Interviewer: The target is a putative beta-lactamase-inhibitor-like PepSY-like domain-containing protein from Chryseobacterium: MKNFKKITRAFTLVFLLTAGLVFAQDRAISQNQLPKTAKTFLVTYFKNISVSSAIEDREIYGVDEYKVYLSNGSKIEFDRNGNWKEVDGEHQKLPYGFIPVPIKNYVAKSFPNTHITKIEKERWSYKAKLSNGVDLEFDKNGNFKRIDD

The starting minibinder is: QQQLSPQQQQQLQRLQQKMQQTQQQMAQLRDQFDAIEAQMDKLHDESDGDDDAQKAIEKAMERVEEYFEKEEAALLQRFMQYLRQYQRVLQ

The predicted pose of the binder on its target:
């Protein structure tokens, strides 16, 4: 259904503007327009890295998520409340401060010559991508579940 | 053409109302999903250490997600049908 939403968002925006209805399309925003929680996250963990662009992804029912692109090539997705959903450093090591300790300990013990380059927070799990290309899944408490090769 | 017949004006008003109602229904659907998600989160937390209970909750949430995705798709399709009709009147 994601491709369907993208196509209809463009058409819906045109109608809402012409008919006076409120509709939001993906729009570029400034860093100051991000939710407070997202701004705090960036200042805390990405202090020396500037924001290249920020995008507010809107659906016809409201804000869905925020996408932030950093000057070092990293991408961060936040939910509509500003809580991080995904931090993708590409091939770069992520800042460690926001990663659950059990995840860091497992990777250090089980994959000592790697580092975490991407982490996704799902409803009841985490997925981490390692520098060697291995994908790992953890439960919501950070306990290891499986390797997703 | 900027001049519309009274019948065309009435049709555009009806279509606009239907699209507004559909948009409100989609917002309502999202609120209902969020409420269920919060309840499932609470149950999942309360079931910590009970693998069978947590698996049942996770499976139930998958069914909830499927239901709301289908309902959202149907509302969006309905909205798009009204939008196409609206645009056709303006031609």
């Amino acid at each position: 259904m994601k491709n369907f939403k993208k196509i209809t968002r463009a058409f819906t925006l045109v109608f809402l503007l012409t008919a006076g209805l409120v509709f939001a399309q993906d729009r570029a925003i400034s860093q100051n327009q991000l939710p407070k929680t997202a701004k705090t996250f960036l200042v805390t963990y990405f202090k020396n890295i500037s924001v290249s662009s920020a995008i507010e992804d809107r659906e016809i029912y409201g804000v869905d998520e925020y996408k932030v692109y950093l000057s070092n090539g990293s991408k961060i997705e936040f939910d509509r409340n500003g809580n991080w959903k995904e931090v993708d450093g590409e091939h770069q090591k992520l800042p460690y401060g926001f990663i659950p300790v059990p995840i860091k300990n497992y990777v250090a013990k089980s994959f000592p010559n790697t580092h975490i380059t991407k982490i996704e927070k799902e409803r009841w799990s985490y997925k981490a991508k390692l520098s060697n290309g291995v994908d790992l899944e953890f439960d919501k408490n950070g306990n290891f579940k499986r390797i997703d090769d | 053409q900027q001049q519309l017949s009274p019948q065309q004006q009435q049709q555009l008003q009806r279509l606009q109302q239907k699209m507004q109602q559909t948009q409100q229904q989609m917002a309502q659907l999202r609120d209902q999903f969020d409420a269920i998600e919060a309840q499932m989160d609470k149950l999942h937390d309360e079931s910590d250490g009970d693998d069978d209970a947590q698996k049942a909750i996770e499976k139930a949430m998958e069914r909830v997600e499927e239901y709301f995705e289908k309902e959202e798709a149907a509302l969006l399709q309905r909205f798009m049908q009204y939008l196409r009709q609206y645009q056709r009147v303006l031609q």

What is the site like?

Designer: Two binder helices lie across the target's hydrophobic N-terminal stretch, its I60 and Y61, and a basic region comprising R80, R123 and K140, with W124 alongside. These structures and all binding effects, however plausible, are computed rather than measured.

Interviewer: In F33R+E58M+L83M, binder F33 grazes target R123, E58 packs against W124, and L83 against F15. Should this variant bind worse than the starting design?

Designer: Yes, it is predicted to. The pose shifts: R33 has no steady partner, M58 keeps W124, and M83 moves to target F11. Target R123 trades its salt bridge from binder E65 to D41, perhaps disturbed by the added positive charge.

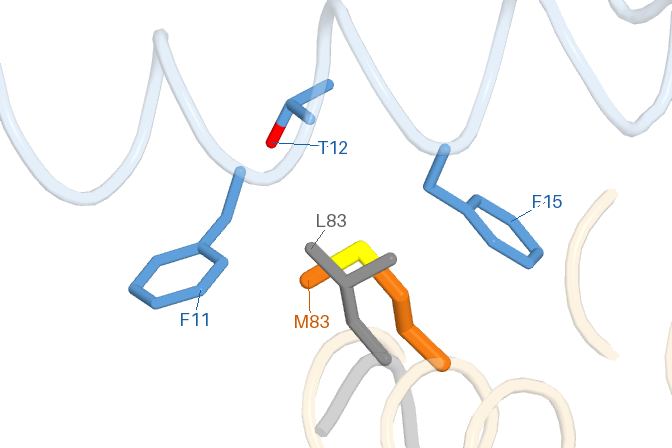
L83M near target F11, T12 and F15, with the old side chain gray, the new orange and target residues blue. The close-ups each come from a single predicted structure, whose polar contacts are dashed; a bond that most other predictions lack is treated as absent in the text.

Interviewer: Binder L12 has no steady contact, while Q20 rests on target L21. What's the verdict on L12A+Q20R?

Designer: Neutral in the predictions, so the incumbent stays. A12 remains unengaged and R20 only brushes target A19 and L21, suggesting neither position contributes much.

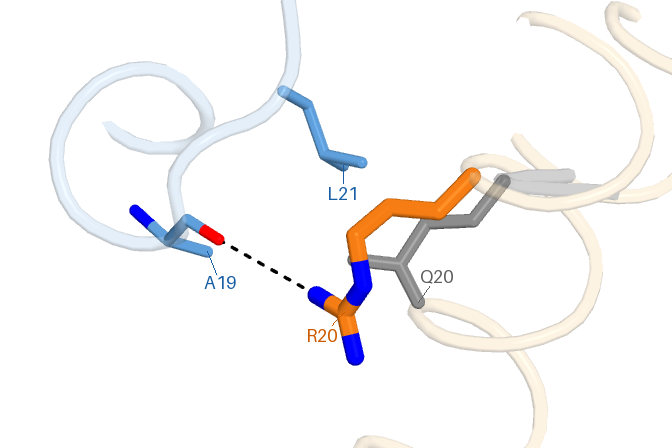
Q20R beside target A19 and L21.

Interviewer: Binder M40 packs against target W124, and E65 pairs with R123. After M40W+E65R, does binding go down?

Designer: Yes, predicted binding drops sharply, with no reliable pose. Arginine facing target R123 probably turns attraction into repulsion, and the tryptophan may crowd W124.

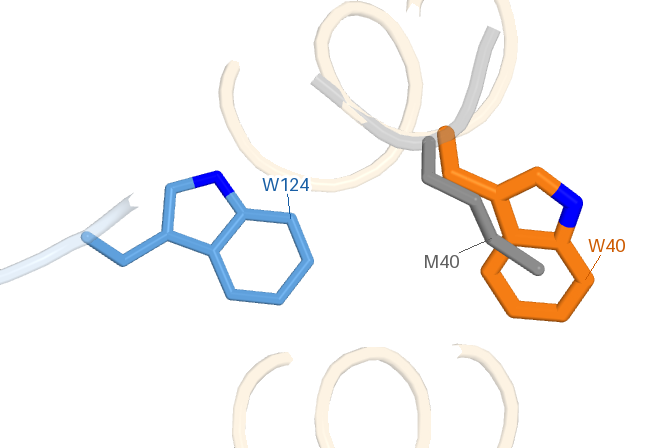
M40W by target W124, overlaid on the earlier pose.

Interviewer: Binder D34 pairs with target R80, M40 touches W124, and E72 grazes Y61. Before I order D34E+M40G+E72N, does it hurt binding?

Designer: Yes, modelled binding suffers, and the placement is uncertain. Glycine removes a packing side chain and may loosen the helix, but it isn't tried alone.

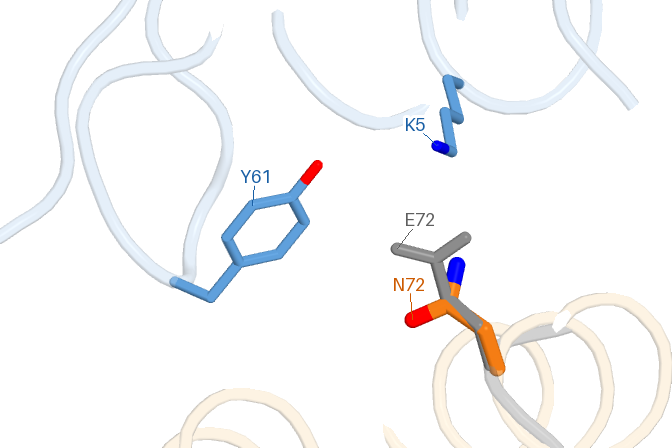
E72N near target K5 and Y61, overlaid on the earlier pose.

Interviewer: Binder E37 forms a salt bridge with target R123, and D41 hydrogen-bonds to W124. Should E37K+D41P bind worse than the incumbent?

Designer: Yes, far worse by prediction, without a credible docking arrangement. Lysine likely repels target R123, while proline tends to break helices.

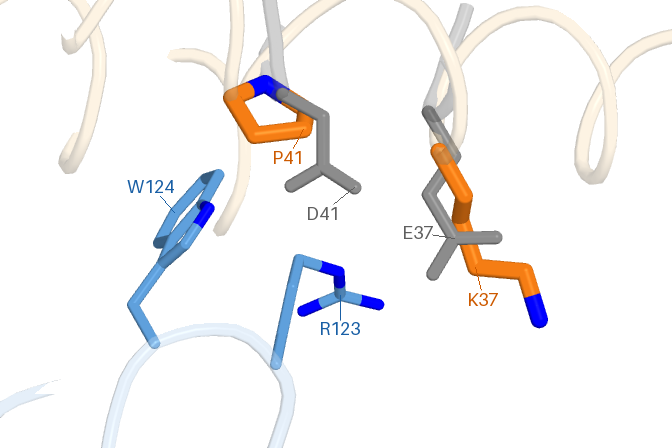
D41P and E37K by target R123 and W124, overlaid on the earlier pose.

Interviewer: What about Q16I+E37D+D45V? Binder Q16 touches target L21, E37 pairs with R123, and D45 with K140.

Designer: Unfavourable, with weaker computed binding and an unresolved pose. The shorter aspartate may struggle to reach target R123, though the cause isn't isolated.

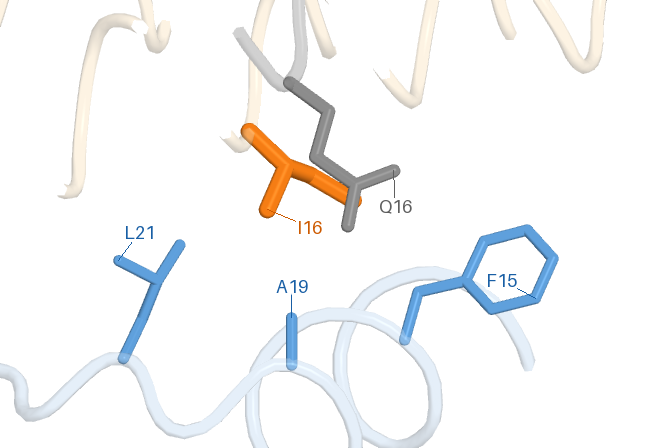
Q16I near target F15, A19 and L21.

Interviewer: Binder R30 hydrogen-bonds to target Y61 and pairs with D64, but sits against the like-charged R80. I57 touches target W124. Does R30Y+I57M lower binding?

Designer: Yes, steeply in the model, which cannot place it with confidence. A rigid ring at 30 or a longer chain at 57 may fit poorly.

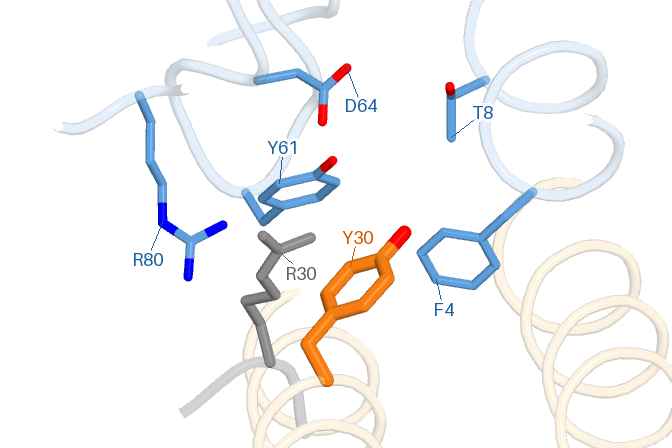
R30Y amid target F4, T8, Y61, D64 and R80.

Interviewer: Binder H44 touches target W124 and hydrogen-bonds to K140, while E65 pairs with R123. Would H44W+E65W hurt?

Designer: Yes, expected binding suffers badly, and no dependable pose emerges. Losing the acid facing target R123 is a plausible cause, as is the bulk of two tryptophans.

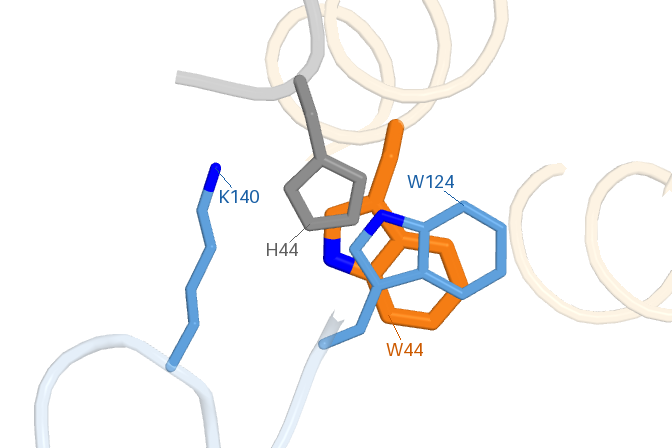
H44W beside target W124 and K140.

Interviewer: Binder D48 grazes target N141, I57 packs against W124, and E65 pairs with R123. Should we expect worse binding from D48N+I57V+E65D?

Designer: No, it should bind better by prediction, and becomes the incumbent. D65 keeps the salt bridge, V57 only skims target W124, and N48 brushes K140 and N141. These contacts don't explain the gain.

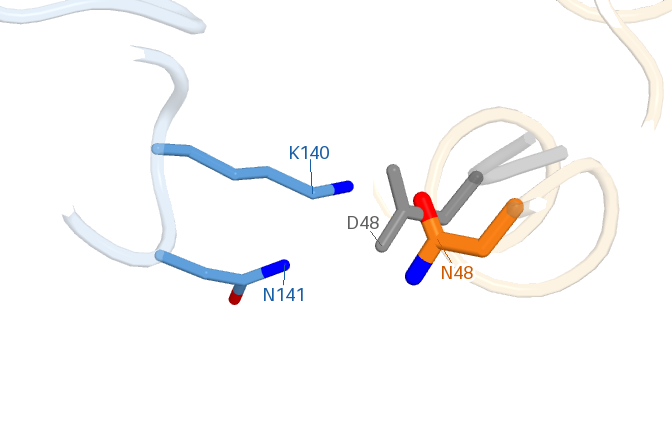
D48N beside target K140 and N141.

Interviewer: Binder L12 is unengaged, Q16 now grazes target A19 and L21, and M61 packs against R123 and W124. Your verdict on L12M+Q16H+M61F?

Designer: Strongly unfavourable as computed, with no trustworthy pose. M61 has the firmest contacts of the three, so I suspect phenylalanine fits badly where flexible methionine can adapt.

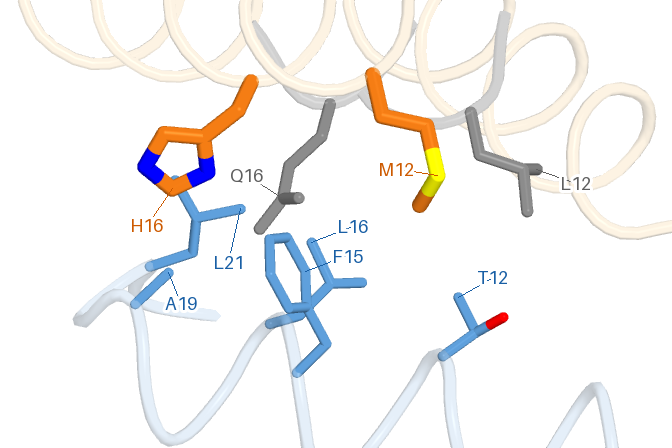
Q16H and L12M near target T12, F15, L16, A19 and L21.

Interviewer: Binder H44 contacts target W124 and K140, D45 pairs with K140, and F79 rests on I60. After H44Y+D45Y+F79M, does binding fall?

Designer: Yes, the predicted fall is large and the pose unclear. Adjacent tyrosines might crowd target K140, or I60 might miss its aromatic partner.

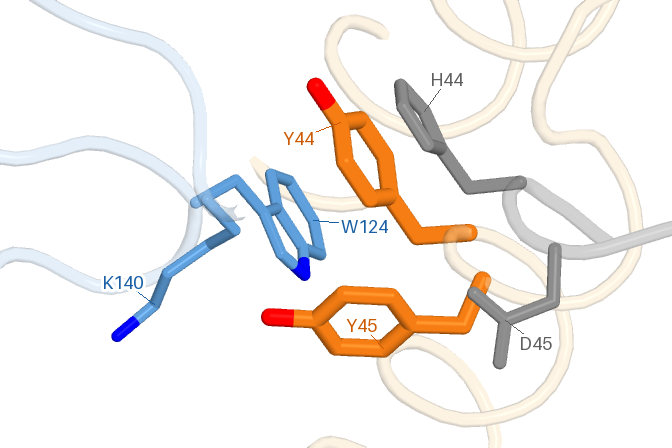
H44Y and D45Y by target W124 and K140.

Interviewer: Binder Q20 contacts target L21 and the A19 backbone, R30 sits by Y61, D64 and R80, and D45 pairs with K140. Before I order Q20R+R30V+D45I, is it harmful?

Designer: No, it helps in the model and is carried forward. The pose shifts, and R20 has no steady contact. V30 packs against target F4, Y61 and R80, plausibly relieving repulsion from R80. I45 packs against target K140 and makes a backbone hydrogen bond to N141. Binder D41 takes over the K140 salt bridge, though D41 and H44 each lose a hydrogen bond.

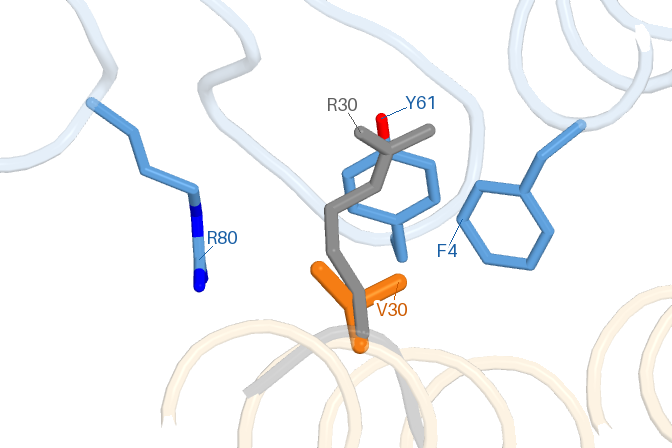
R30V among target F4, Y61 and R80, with the old binder overlaid on the new pose.

Interviewer: With binder D41 paired to target K140 and H44 resting on W124, should D41S+H44Y bind worse?

Designer: No, predicted binding improves, making this the incumbent. S41 barely reaches either residue, but Y44 packs against both, perhaps outweighing the lost salt bridge. Binder Q54 also gains a hydrogen bond to target N141. So H44Y alone probably doesn't explain the earlier loss.

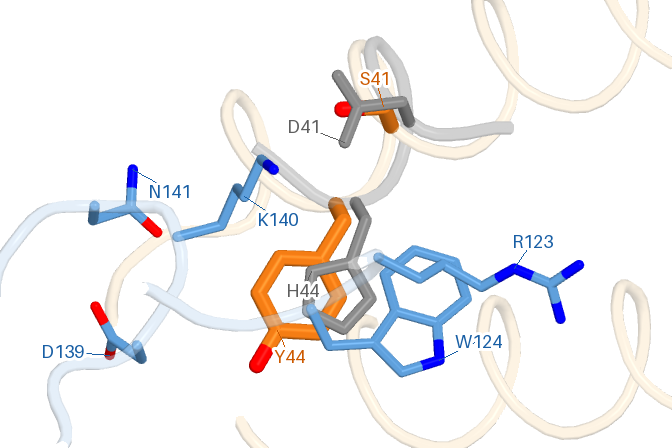
H44Y and D41S near target R123, W124, D139, K140 and N141.

Interviewer: Binder D31 now forms a salt bridge with target R80, and E72 lies against F4. How does D31Y+E72M fare?

Designer: Favourably: computed binding improves, and both substitutions stay. Y31 has no steady partner, while M72 packs against target F4 and T8, a largely nonpolar surface that likely suits methionine better than a charge. Binder D34 gains a hydrogen bond to target N81.

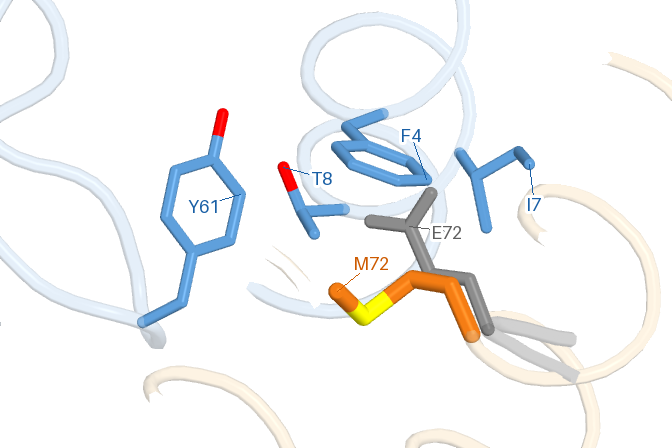
E72M near target F4, I7, T8 and Y61.

Interviewer: Binder M26 packs against target I60 and Y61, F68 against F4, and E69 against I7 and N3, hydrogen-bonding to the latter. Does M26Q+F68K+E69D reduce binding?

Designer: Yes, by a large predicted margin. The pose shifts, Q26 keeps only target I60, and K68 and D69 disengage. Binder V30 also loses target F4, suggesting that polar replacements unravel this hydrophobic cluster.

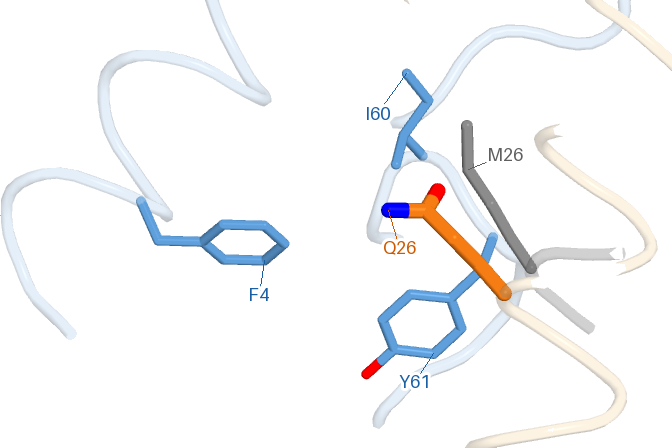
M26Q near target F4, I60 and Y61.

Interviewer: Binder D34 bonds with target R80 and N81, A73 grazes I7, and L83 packs against F15. Would D34S+A73P+L83K hurt?

Designer: Yes, modelled binding suffers greatly. S34 loses both bonds and just brushes target M1, P73 grazes F11, and K83 moves to L21 and F23. A lost salt bridge, a mid-helix proline and a charge among hydrophobic residues could all contribute.

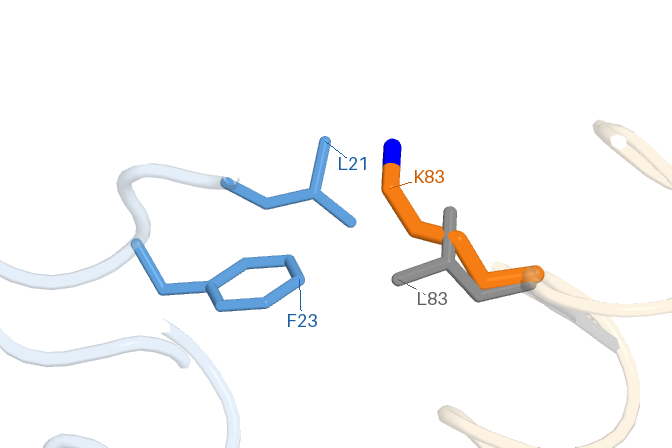
L83K by target L21 and F23, with the old binder overlaid on the new pose.

Interviewer: Which design is best overall?

Designer: The one combining Q20R+R30V+D31Y+D41S+H44Y+D45I+D48N+I57V+E65D+E72M, predicted to bind far better than the start, with a confidently modelled interface: QQQLSPQQQQQLQRLQQKMRQTQQQMAQLVYQFDAIEAQMSKLYIESNGDDDAQKAVEKAMERVDEYFEKEMAALLQRFMQYLRQYQRVLQ

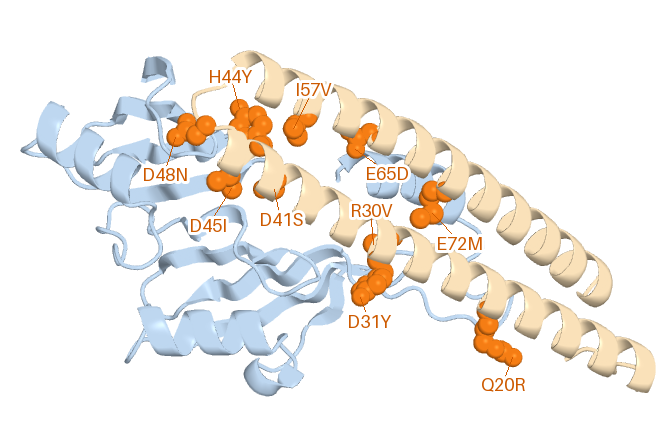
The final complex, target pale blue and binder pale orange, with substituted side chains as orange spheres.

Interviewer: What does this target want from a binder?

Designer: The predictions favour hydrophobic coverage beside well-placed acids, though grouped substitutions leave individual credit uncertain. Binder V30, F33, F68 and M72 surround target F4, M26 covers I60 and Y61, and L76, F79, M80 and L83 follow the nonpolar surface that includes F11, F15 and L21.

Acids suit binder position 34, facing target R80, and 37 and 65, facing R123. Target W124 takes packing from binder Y44, V57, E58 and M61. Target K140 needs no salt bridge when binder Y44 and I45 lie against it, and nearby N48 and Q54 supply hydrogen bonds.

The predictions argue against positive charge facing the target's arginines, prolines within the helices, polar replacements in the hydrophobic patches, and bulky rings at binder positions 30, 40, 45, 61 and 65.